Learning from a Nanobody Modelled on Mini-ribonuclease 3

The target is Mini-ribonuclease 3 from Bacillota, a small enzyme that helps mature ribosomal RNA; the chain used here may be one domain of it. The binder is a nanobody of 117 residues. All the structures and all the effects on binding described below were computed by a structure prediction model; none was measured at the bench. Residues are numbered sequentially along each chain, not by an antibody scheme.

Target sequence: MKVQQINATTLAYLGDSVYEVYIREHLINSGNYKVDKLHKAATKYVSAKAQSMIITKLRASEFLTDEEEGAYKRGRNRHTNTLPKNTSPMTYKEATGFEALIGYLYMVGQNDRLAEIINKAIEIVG
Starting nanobody: QVQLQESGGGLVQAGGSLRLSCKASGITLRTYLVTWYRQAPGKERELVALIAIIDLTLTVDSVKGRFTISRDNVQNTVYLEMNNLKPEDTAVYYCNAFSRRLGLDYWGQGTQVTVSS

Modelled complex:
């Protein structure tokens, strides 16, 4: 299946799961495999607020290729009739764009670049 | 009422195999991040393997190549296939179903795995 034929909502759902697994792998490798620490540490990376901050900084530093920027924008610009209750519309859209970017890179099989983007995300969060 | 029921544990010789099952009622595991944890005597509970909603899996290095996590959505069950078992794999194994979006975190009661030398 050509990735350009997968709608941005589907890529964002895929990316949400992919990103969460990669973050948990990072935390485990860092010694945060205990239940209490893992859940708390994961939240600071995978929350909509964190994802919005990450993608904003990636774009400001021109870290993304044109192809990747396109994947982000398609996710950000998707139309939705519902928004999460505790998240601003812009934060939600930016997080969805980030997830669509992650889903895109996973689907096209760019695993080295996916890891690079996620490692940069981890660096940004600190 | 939500229940996670682990089964398949027991006593096995080193080098042997077991398959653990985590069967759920009251929820559909397909929509949860499902994780196997284990706790050896005197140690903290540690992650062994997980399977995401899209069947993407993660297995920790100490069991990589020996343990495989899988999902059967028809049976609403997640499995942990354990091969080439070692005495250090001896632990109580727990199933966890987690939903970040719903804030739900369910645990089973555990199943004992004992690997004799």
């Amino acid at each position: 299946m050509k990735v350009q034929q997968i709608n941005a909502t589907t890529l964002a759902y895929l990316g949400d799961s992919v990103y969460e697994v990669y973050i948990r792998e990072h935390l485990i490798n860092s010694g945060n495999y205990k239940v209490d620490k893992l859940h708390k540490a994961a939240t600071k990376y995978v929350s909509a607020k964190a994802q919005s901050m990450i993608i904003t900084k990636l774009r400001a530093s021109e870290f993304l290729t044109d192809e990747e920027e396109g994947a982000y924008k398609r996710g950000r610009n998707r139309h939705t009739n519902t928004l999460p209750k505790n998240t601003s519309p812009m934060t939600y859209k930016e997080a969805t764009g980030f997830e669509a970017l992650i889903g895109y890179l996973y689907m096209v099989g760019q695993n080295d670049r996916l890891a690079e983007i996620i490692n940069k995300a981890i660096e940004i969060v600190g | 009422q939500v229940q996670l029921q682990e089964s398949g544990g027991g006593l096995v010789q080193a080098g042997g195999s077991l398959r653990l099952s985590c069967k759920a009622s009251g929820i559909t595991l397909r929509t949860y991040l499902v994780t196997w944890y284990r706790q050896a005597p005197g140690k903290e509970r540690e992650l062994v393997a997980l399977i995401a909603i899209i069947d993407l899996t993660l297995t920790v290095d100490s069991v990589k190549g020996r343990f495989t996590i899988s999902r059967d959505n028809v049976q609403n069950t997640v499995y942990l296939e354990m091969n080439n078992l070692k005495p250090e794999d001896t632990a109580v194994y727990y199933c966890n179903a987690f939903s970040r979006r719903l804030g739900l975190d369910y645990w089973g009661q555990g199943t004992q795995v004992t690997v004799s030398s």

In the starting model, the nanobody lay across a largely helical face of the target. From its CDR2, Leu50 and Leu56 packed on target Val21, Ile54 on target Leu14 and Leu58 on target Glu25, while Leu33 of CDR1 lay on target Arg24. In CDR3, Arg100 formed salt bridges with target Asp16 and Glu20, and Arg101 formed another with Asp16. Framework residues Tyr37, Arg45 and Trp107 gathered around target Val35, with Glu44 against target Lys34 and Leu47 against target Ile28. This design was the first reference, and each variant was compared with the reference of its moment.

1. The first variant carried a single CDR2 change, p.Ile53Pro. It was a better predicted binder and became the reference. Ile53 had made only slight contact with target Ser17, and Pro53 added little more than a touch on target Tyr13. Neighbouring Ile54 now packed on Tyr13, and binder Asn96 hydrogen-bonded to target His39, but Arg100 and Arg101 both lost their salt bridges with target Asp16. The contacts do not settle the matter; proline's rigidity may have steadied the loop.

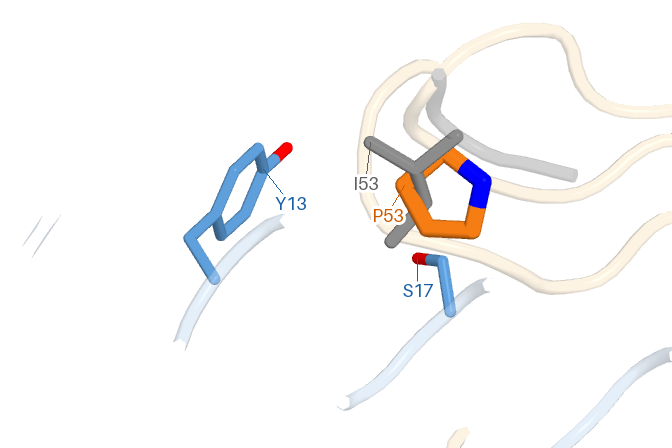
Binder change p.Ile53Pro beside target Tyr13 and Ser17, with the old side chain in gray, the new one in orange and target residues in blue. Dashes in these pictures mark polar contacts in a single prediction; the text follows the consensus of the predictions, so the two can differ.

2. The next variant combined p.Pro53Gln in CDR2 with p.Arg100Thr in CDR3. Its predicted binding was far weaker, and the reference stayed. Arg100 had formed a salt bridge with target Glu20, hydrogen-bonded to target Thr43 and packed on target Val46, despite lying near the like charge of target Arg24. The model could no longer place the variant with confidence. Uncharged threonine cannot replace the salt bridge, which probably mattered, though the glutamine may have contributed.

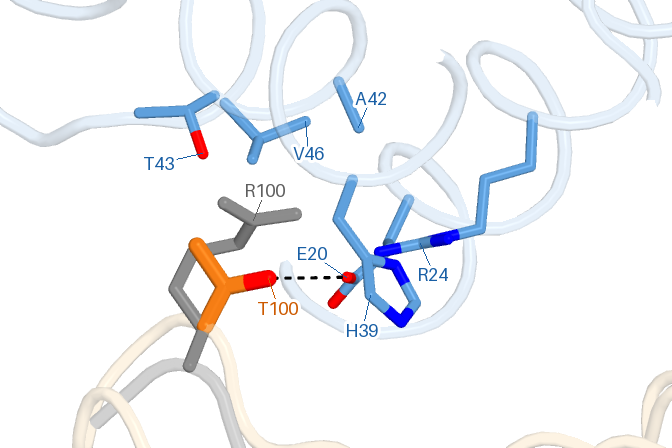
Binder change p.Arg100Thr, shown with target Glu20, Arg24, His39, Ala42, Thr43 and Val46.

3. A single change, p.Leu56Pro, was tried in CDR2. It was predicted to impair binding severely, so the reference was unchanged. Leu56 had packed on target Val18 and Val21; Pro56 kept only Val18. Nearby, binder Ile54 lost its packing on target Ser17, while binder Ala52 gained some there. Losing nonpolar contact with Val21 probably hurt in this version of the loop.

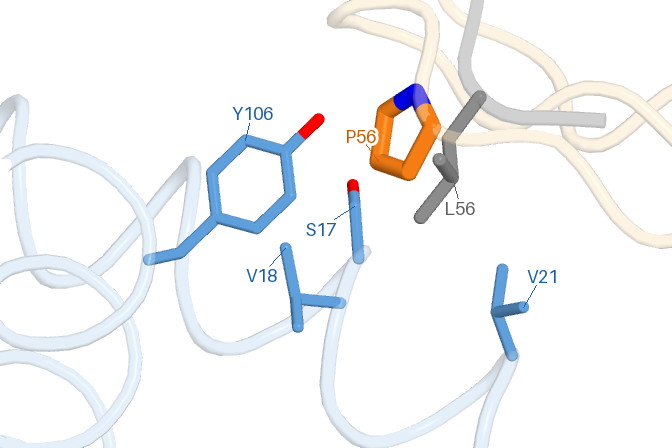
Binder change p.Leu56Pro, shown with target Ser17, Val18, Val21 and Tyr106.

4. The change p.Ile54Pro, also in CDR2, was made alone. Predicted binding was about the same, and the reference was retained. Ile54 had packed on target Tyr13, Leu14 and Ser17, whereas Pro54 held only Leu14. In exchange, the backbone of binder Pro53 hydrogen-bonded to Ser17, and binder Leu56 moved its packing from target Val21 to Tyr106. These gains may have offset the losses.

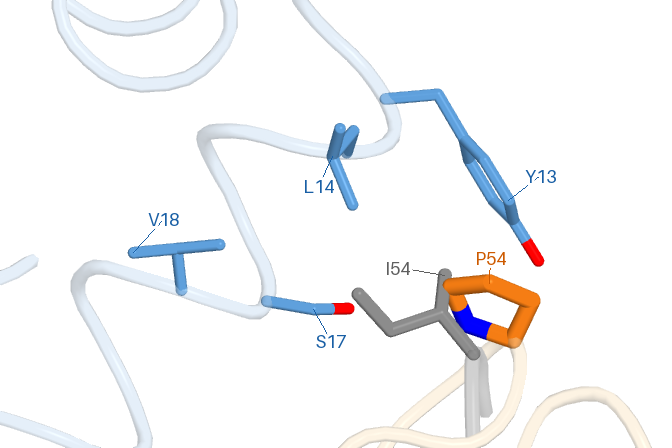
Binder change p.Ile54Pro, shown with target Tyr13, Leu14, Ser17 and Val18.

5. Here p.Thr57Pro in CDR2 was paired with p.Asp105Leu in CDR3. The variant was a poorer predicted binder and was not carried forward. Thr57 had no steady contact with the target, and Pro57 only grazed target Val21. Asp105 had lightly touched target His39, a contact Leu105 did not keep. Binder Arg100 even gained a salt bridge with target Asp16, so the contacts do not explain the decline, nor can it be assigned to either change.

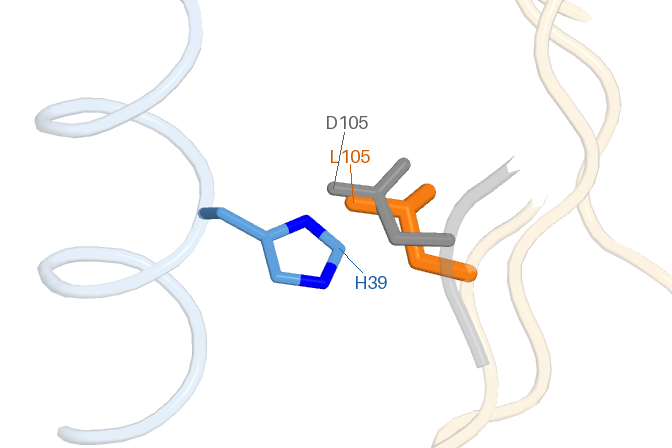
Binder change p.Asp105Leu, shown with target His39.

6. Two conservative changes came together: p.Leu58Ile in CDR2 and p.Phe98Tyr in CDR3. By the score this variant was level with the reference, which was kept. Leu58 had packed on target Glu25; Ile58 spread over target Val21, Arg24, Glu25 and Ile28. Tyr98 kept Phe98's packing on target His39 and added Arg24. Both replacements preserved the general character of the originals, which may be why little changed overall.

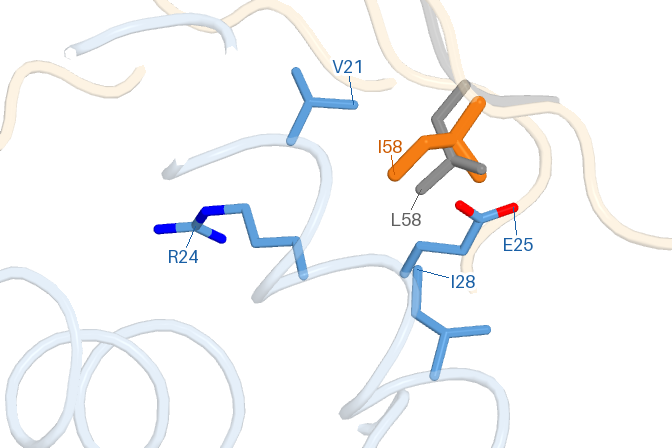
Binder change p.Leu58Ile, shown with target Val21, Arg24, Glu25 and Ile28.

7. This variant joined p.Pro53Tyr in CDR2 to p.Phe98Arg and p.Asp105Glu in CDR3. It was inferior by the score, and the reference stood. Tyr53 packed on target Tyr13 and Leu14, Glu105 hydrogen-bonded to target His39, and Arg98 formed a salt bridge with target Glu20. Yet Arg98 also sat near the like charge of target Arg24, and Phe98's packing on His39 was gone, as was binder Asn96's hydrogen bond there. That exchange at position 98 may have been unfavourable, but the three changes cannot be separated.

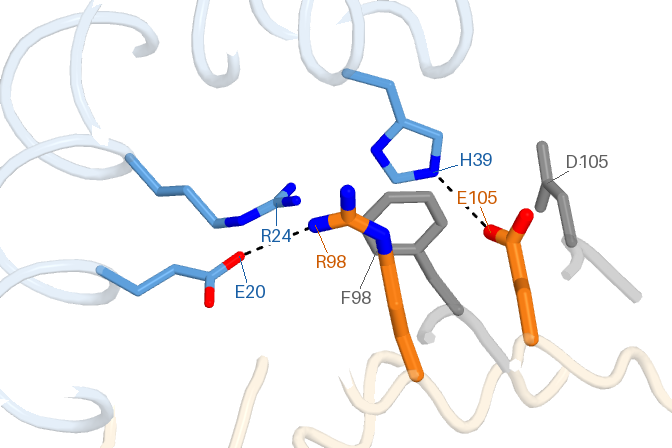
Binder changes p.Phe98Arg and p.Asp105Glu, shown with target Glu20, Arg24 and His39.

8. Two CDR3 changes followed, p.Asn96Tyr and p.Asp105Ser. Binding was predicted to be weaker, and the reference did not change. Asn96 had hydrogen-bonded to target His39 and Asp105 had lightly touched it; neither replacement kept a steady contact with the target. Losing polar contact with His39 may have outweighed a new salt bridge between binder Arg100 and target Asp16.

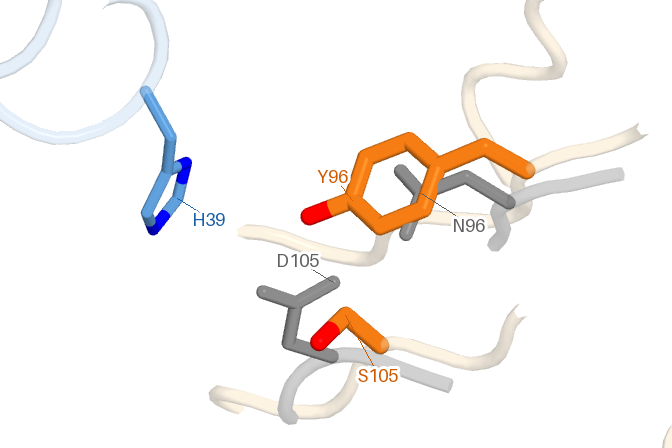
Binder changes p.Asn96Tyr and p.Asp105Ser, shown with target His39.

9. Three changes were combined: p.Leu33Arg in CDR1, with p.Leu50Pro and p.Pro53Val in CDR2. Predicted binding was far weaker, leaving the reference in place. Leu33 had packed on target Arg24 and Leu50 on target Val21, but the variant gave no reliable placement from which to read new contacts. An arginine at position 33 would probably be repelled by Arg24, though the model does not show which change did the damage.

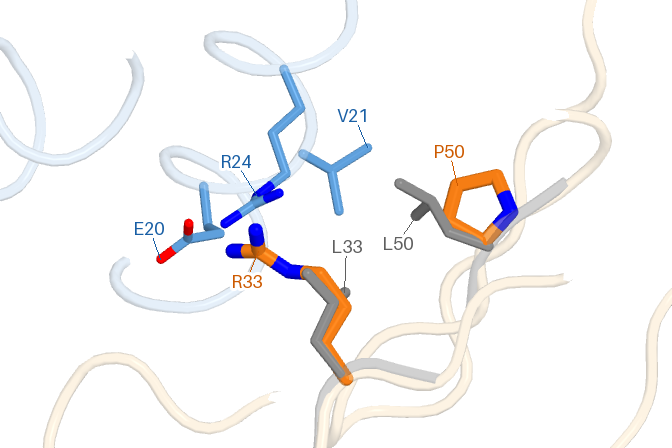
Binder changes p.Leu33Arg and p.Leu50Pro, laid onto the earlier design's pose, with target Glu20, Val21 and Arg24.

10. The single change p.Phe98Asp was made in CDR3. It gave a poorer predicted binder, and the reference remained. Phe98 had packed on target His39. Asp98 instead formed a salt bridge with target Arg24 but lay close to target Glu20, whose charge is also negative. Binder Arg101 regained its salt bridge with target Asp16, yet Asn96 lost its hydrogen bond to His39. Repulsion from Glu20 and the loss of aromatic packing probably outweighed the new ion pairs.

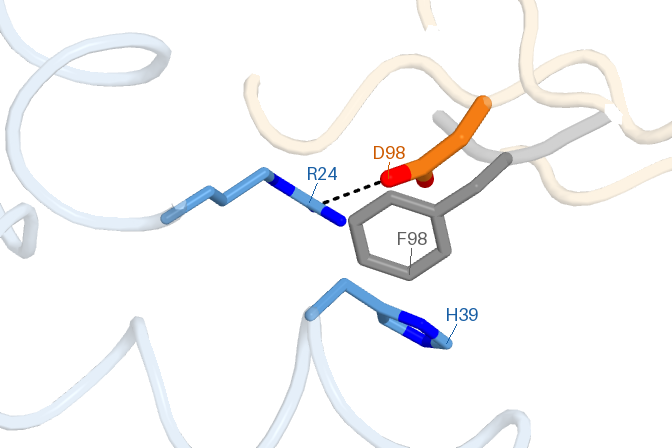
Binder change p.Phe98Asp, shown with target Arg24 and His39.

11. The next variant held p.Leu33Ile in CDR1, p.Ile54Pro in CDR2 and p.Ser99Arg in CDR3. It was predicted to improve binding and became the new reference. Ile33 packed on target Glu20 where Leu33 had packed on Arg24. Pro54 kept target Leu14 and gained Tyr106, while binder Pro53 packed on target Ser17 and hydrogen-bonded to it through its backbone. Arg99 only brushed target Tyr13. Since p.Ile54Pro alone had made little difference, the gain probably came from the other changes or from the combination.

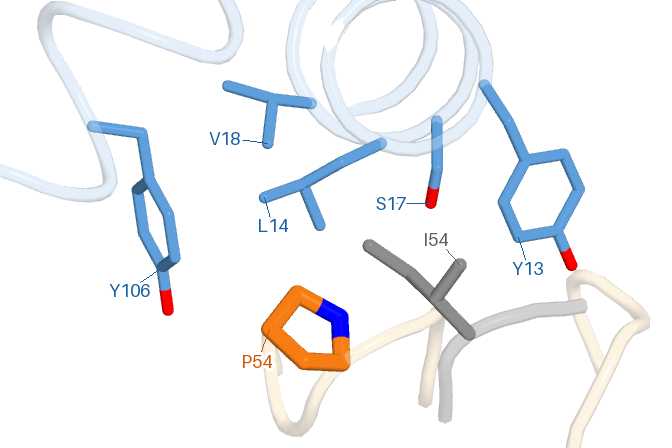
Binder change p.Ile54Pro, shown with target Tyr13, Leu14, Ser17, Val18 and Tyr106.

12. Against this reference, p.Pro54Tyr and p.Leu56Phe in CDR2 were joined with p.Arg101Leu in CDR3. The variant was a far poorer predicted binder and was dropped. Arg101 had formed a salt bridge with target Glu99 and a hydrogen bond to target Gln51; Pro54 and Leu56 had both packed on target Tyr106. No dependable pose emerged. Leucine cannot form Arg101's salt bridge, a likely part of the loss, but the bulkier aromatic residues may share the blame.

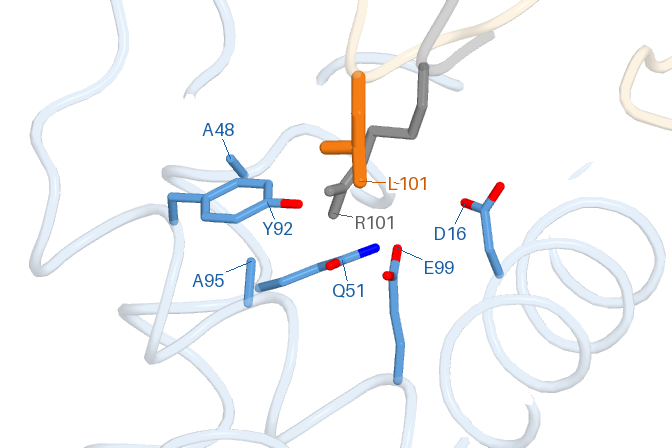
Binder change p.Arg101Leu, shown with target Asp16, Ala48, Gln51, Tyr92, Ala95 and Glu99.

13. Now p.Arg30Ser in CDR1 was paired with p.Leu56Pro in CDR2. Predicted binding was stronger, and this variant became the reference. Ser30 lightly touched target Tyr13, which Arg30 had not steadily contacted. Pro56 gave up target Val18 and Val21 but stayed on Tyr106, where neighbouring binder Asp55 now packed and hydrogen-bonded. The same proline had been harmful on its own in the earlier loop, so its effect appears to depend on its surroundings, with Asp55's new contacts a possible compensation.

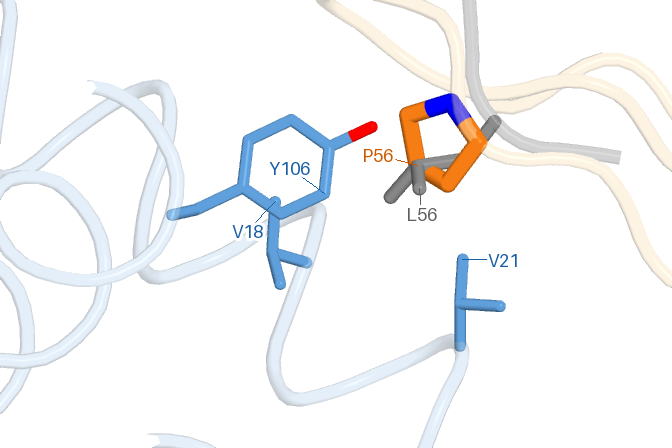
Binder change p.Leu56Pro, shown with target Val18, Val21 and Tyr106.

14. Three CDR2 changes were made at once: p.Pro53Gly, p.Pro54Gly and p.Leu58Phe. The result was predicted to bind far more weakly, and the reference held. Pro53 had packed on target Tyr13 and Ser17, Pro54 on target Leu14 and Tyr106, and Leu58 on target Arg24 and Glu25. The model did not settle on a trustworthy arrangement. Glycine is flexible and has no side chain to pack, so the loop probably lost both stiffness and contact; the part played by Phe58 is unknown.

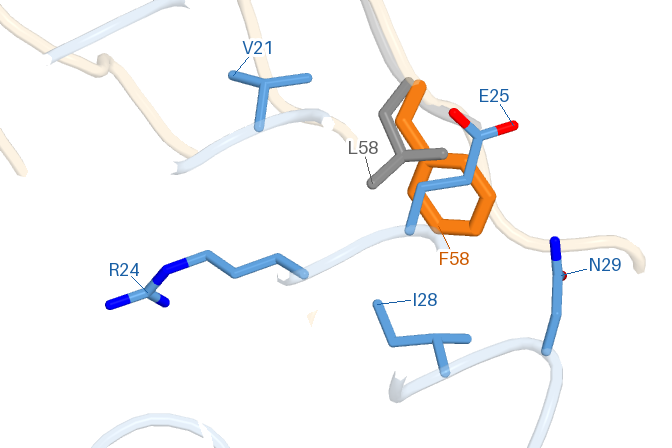
Binder change p.Leu58Phe, shown with target Val21, Arg24, Glu25, Ile28 and Asn29.

15. Another CDR2 trio comprised p.Leu50Phe, p.Pro53Ile and p.Pro56Leu. It was much inferior by the score, and the reference was kept. Leu50 had packed on target Val21, Pro53 on target Tyr13 and Ser17, and Pro56 on target Tyr106. The variant had no well-defined predicted pose. Two rigid prolines were replaced by more flexible residues, which may have loosened the loop, but the larger Phe50 could equally have been responsible.

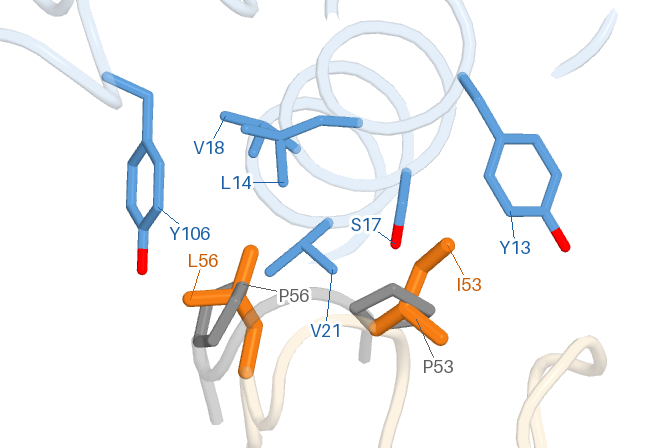
Binder changes p.Pro53Ile and p.Pro56Leu, shown with target Tyr13, Leu14, Ser17, Val18, Val21 and Tyr106.

16. In CDR1, p.Ile33Ser was tested alone. Binding was predicted to be far weaker, and the reference stayed as it was. Ile33 had packed on target Glu20; Ser33 hydrogen-bonded to target Ser17 instead. The whole nanobody shifted, and its Tyr37 and Glu44 lost their packing on target Val35 and Lys34. Serine is smaller and more polar, and its new hydrogen bond probably could not replace the nonpolar bulk that helped hold the earlier pose.

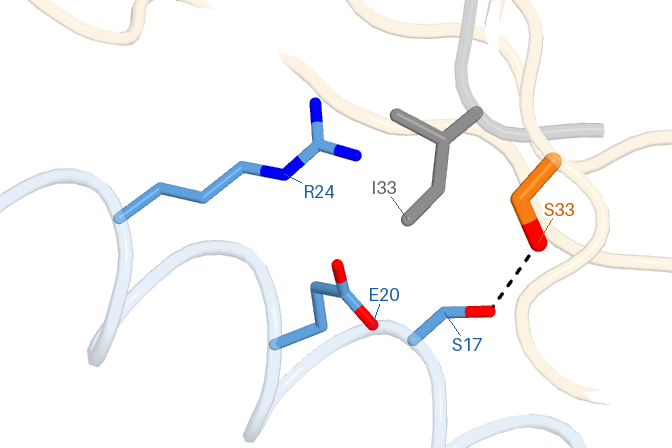
Binder change p.Ile33Ser, shown with target Ser17, Glu20 and Arg24.

17. Two neighbouring CDR1 changes, p.Thr31Leu and p.Tyr32Phe, were made together. They left predicted binding essentially unchanged, and the reference was retained. The backbone of residue 31 hydrogen-bonded to target Tyr13 before and after, and residue 32 still only grazed that tyrosine. Because the main contact comes from the backbone, the side chain at position 31 probably matters little.

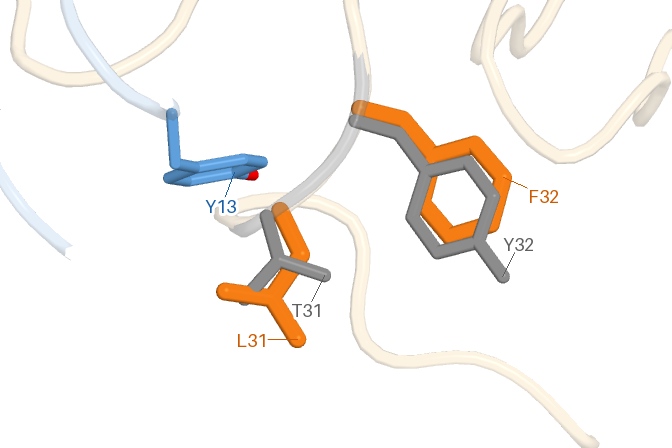
Binder changes p.Thr31Leu and p.Tyr32Phe, shown with target Tyr13.

18. This variant combined p.Asp55Arg in CDR2 with p.Phe98Gln and p.Arg99Leu in CDR3. It was a far poorer predicted binder, and the reference was not replaced. Asp55 had packed on target Tyr106 and hydrogen-bonded to it, while Phe98 and Arg99 had made only light contacts, with target Glu20 and Arg24 and with target Tyr13 respectively. The model offered no firm pose. Losing Asp55's contacts is a plausible cause, but the changes were not tested apart.

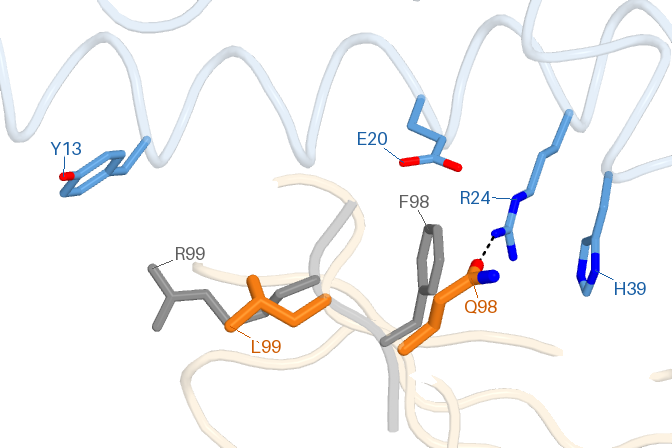
Binder changes p.Phe98Gln and p.Arg99Leu, shown with target Tyr13, Glu20, Arg24 and His39.

The best design overall was therefore the variant from paragraph 13, which combined p.Arg30Ser, p.Leu33Ile, p.Ile53Pro, p.Ile54Pro, p.Leu56Pro and p.Ser99Arg. It was a far better predicted binder than the starting nanobody, and its modelled interface was confident.

Final nanobody: QVQLQESGGGLVQAGGSLRLSCKASGITLSTYIVTWYRQAPGKERELVALIAPPDPTLTVDSVKGRFTISRDNVQNTVYLEMNNLKPEDTAVYYCNAFRRRLGLDYWGQGTQVTVSS

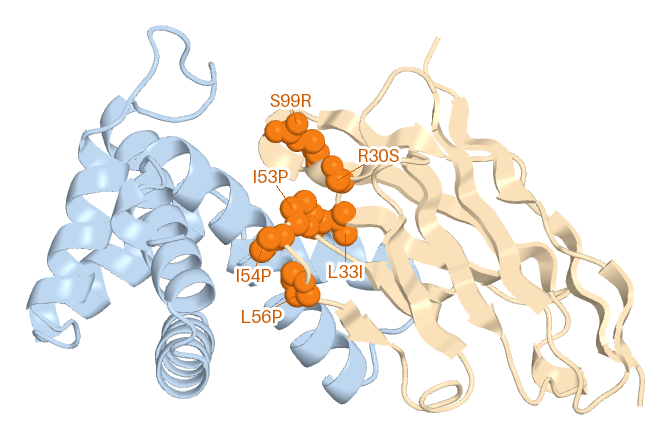
The whole final complex, with the target in pale blue, the binder in pale orange and the side chains that differ from the start as orange spheres.

What this target wants from a binder, as far as the predictions go, is a compact, largely nonpolar CDR2 flanked by well-placed charges. At position 53 they favor proline, beside target Tyr13 and Ser17; every replacement tried there came in a poorer variant, though always with other changes. Proline at 54 was neutral alone and suited the final loop against target Leu14 and Tyr106. Proline at 56 was harmful in one setting and part of an improvement in another, so it should be judged with its neighbours. Asp55 is worth keeping for its contacts with Tyr106.

Position 33 favors a nonpolar side chain: leucine and isoleucine both served, serine alone was strongly unfavorable, and arginine appeared only in a failing combination. Leu50, against target Val21, and Leu58, against target Arg24 and Glu25, are best left nonpolar; isoleucine at 58 was tolerated, while phenylalanine at either position occurred only in much poorer combinations.

In CDR3, the predictions favor arginine at 100, facing target Glu20, and at 101, facing target Glu99, although neither was tested alone. An aromatic residue suits position 98: tyrosine was tolerated alongside another change, whereas aspartate alone was poorer, probably because target Glu20 and Arg24 lie close together and either charge meets a like one. The main things to avoid are flexible or bulky replacements in the CDR2 loop, polar or charged residues at 33, and the loss of the arginines that face the target's acidic residues.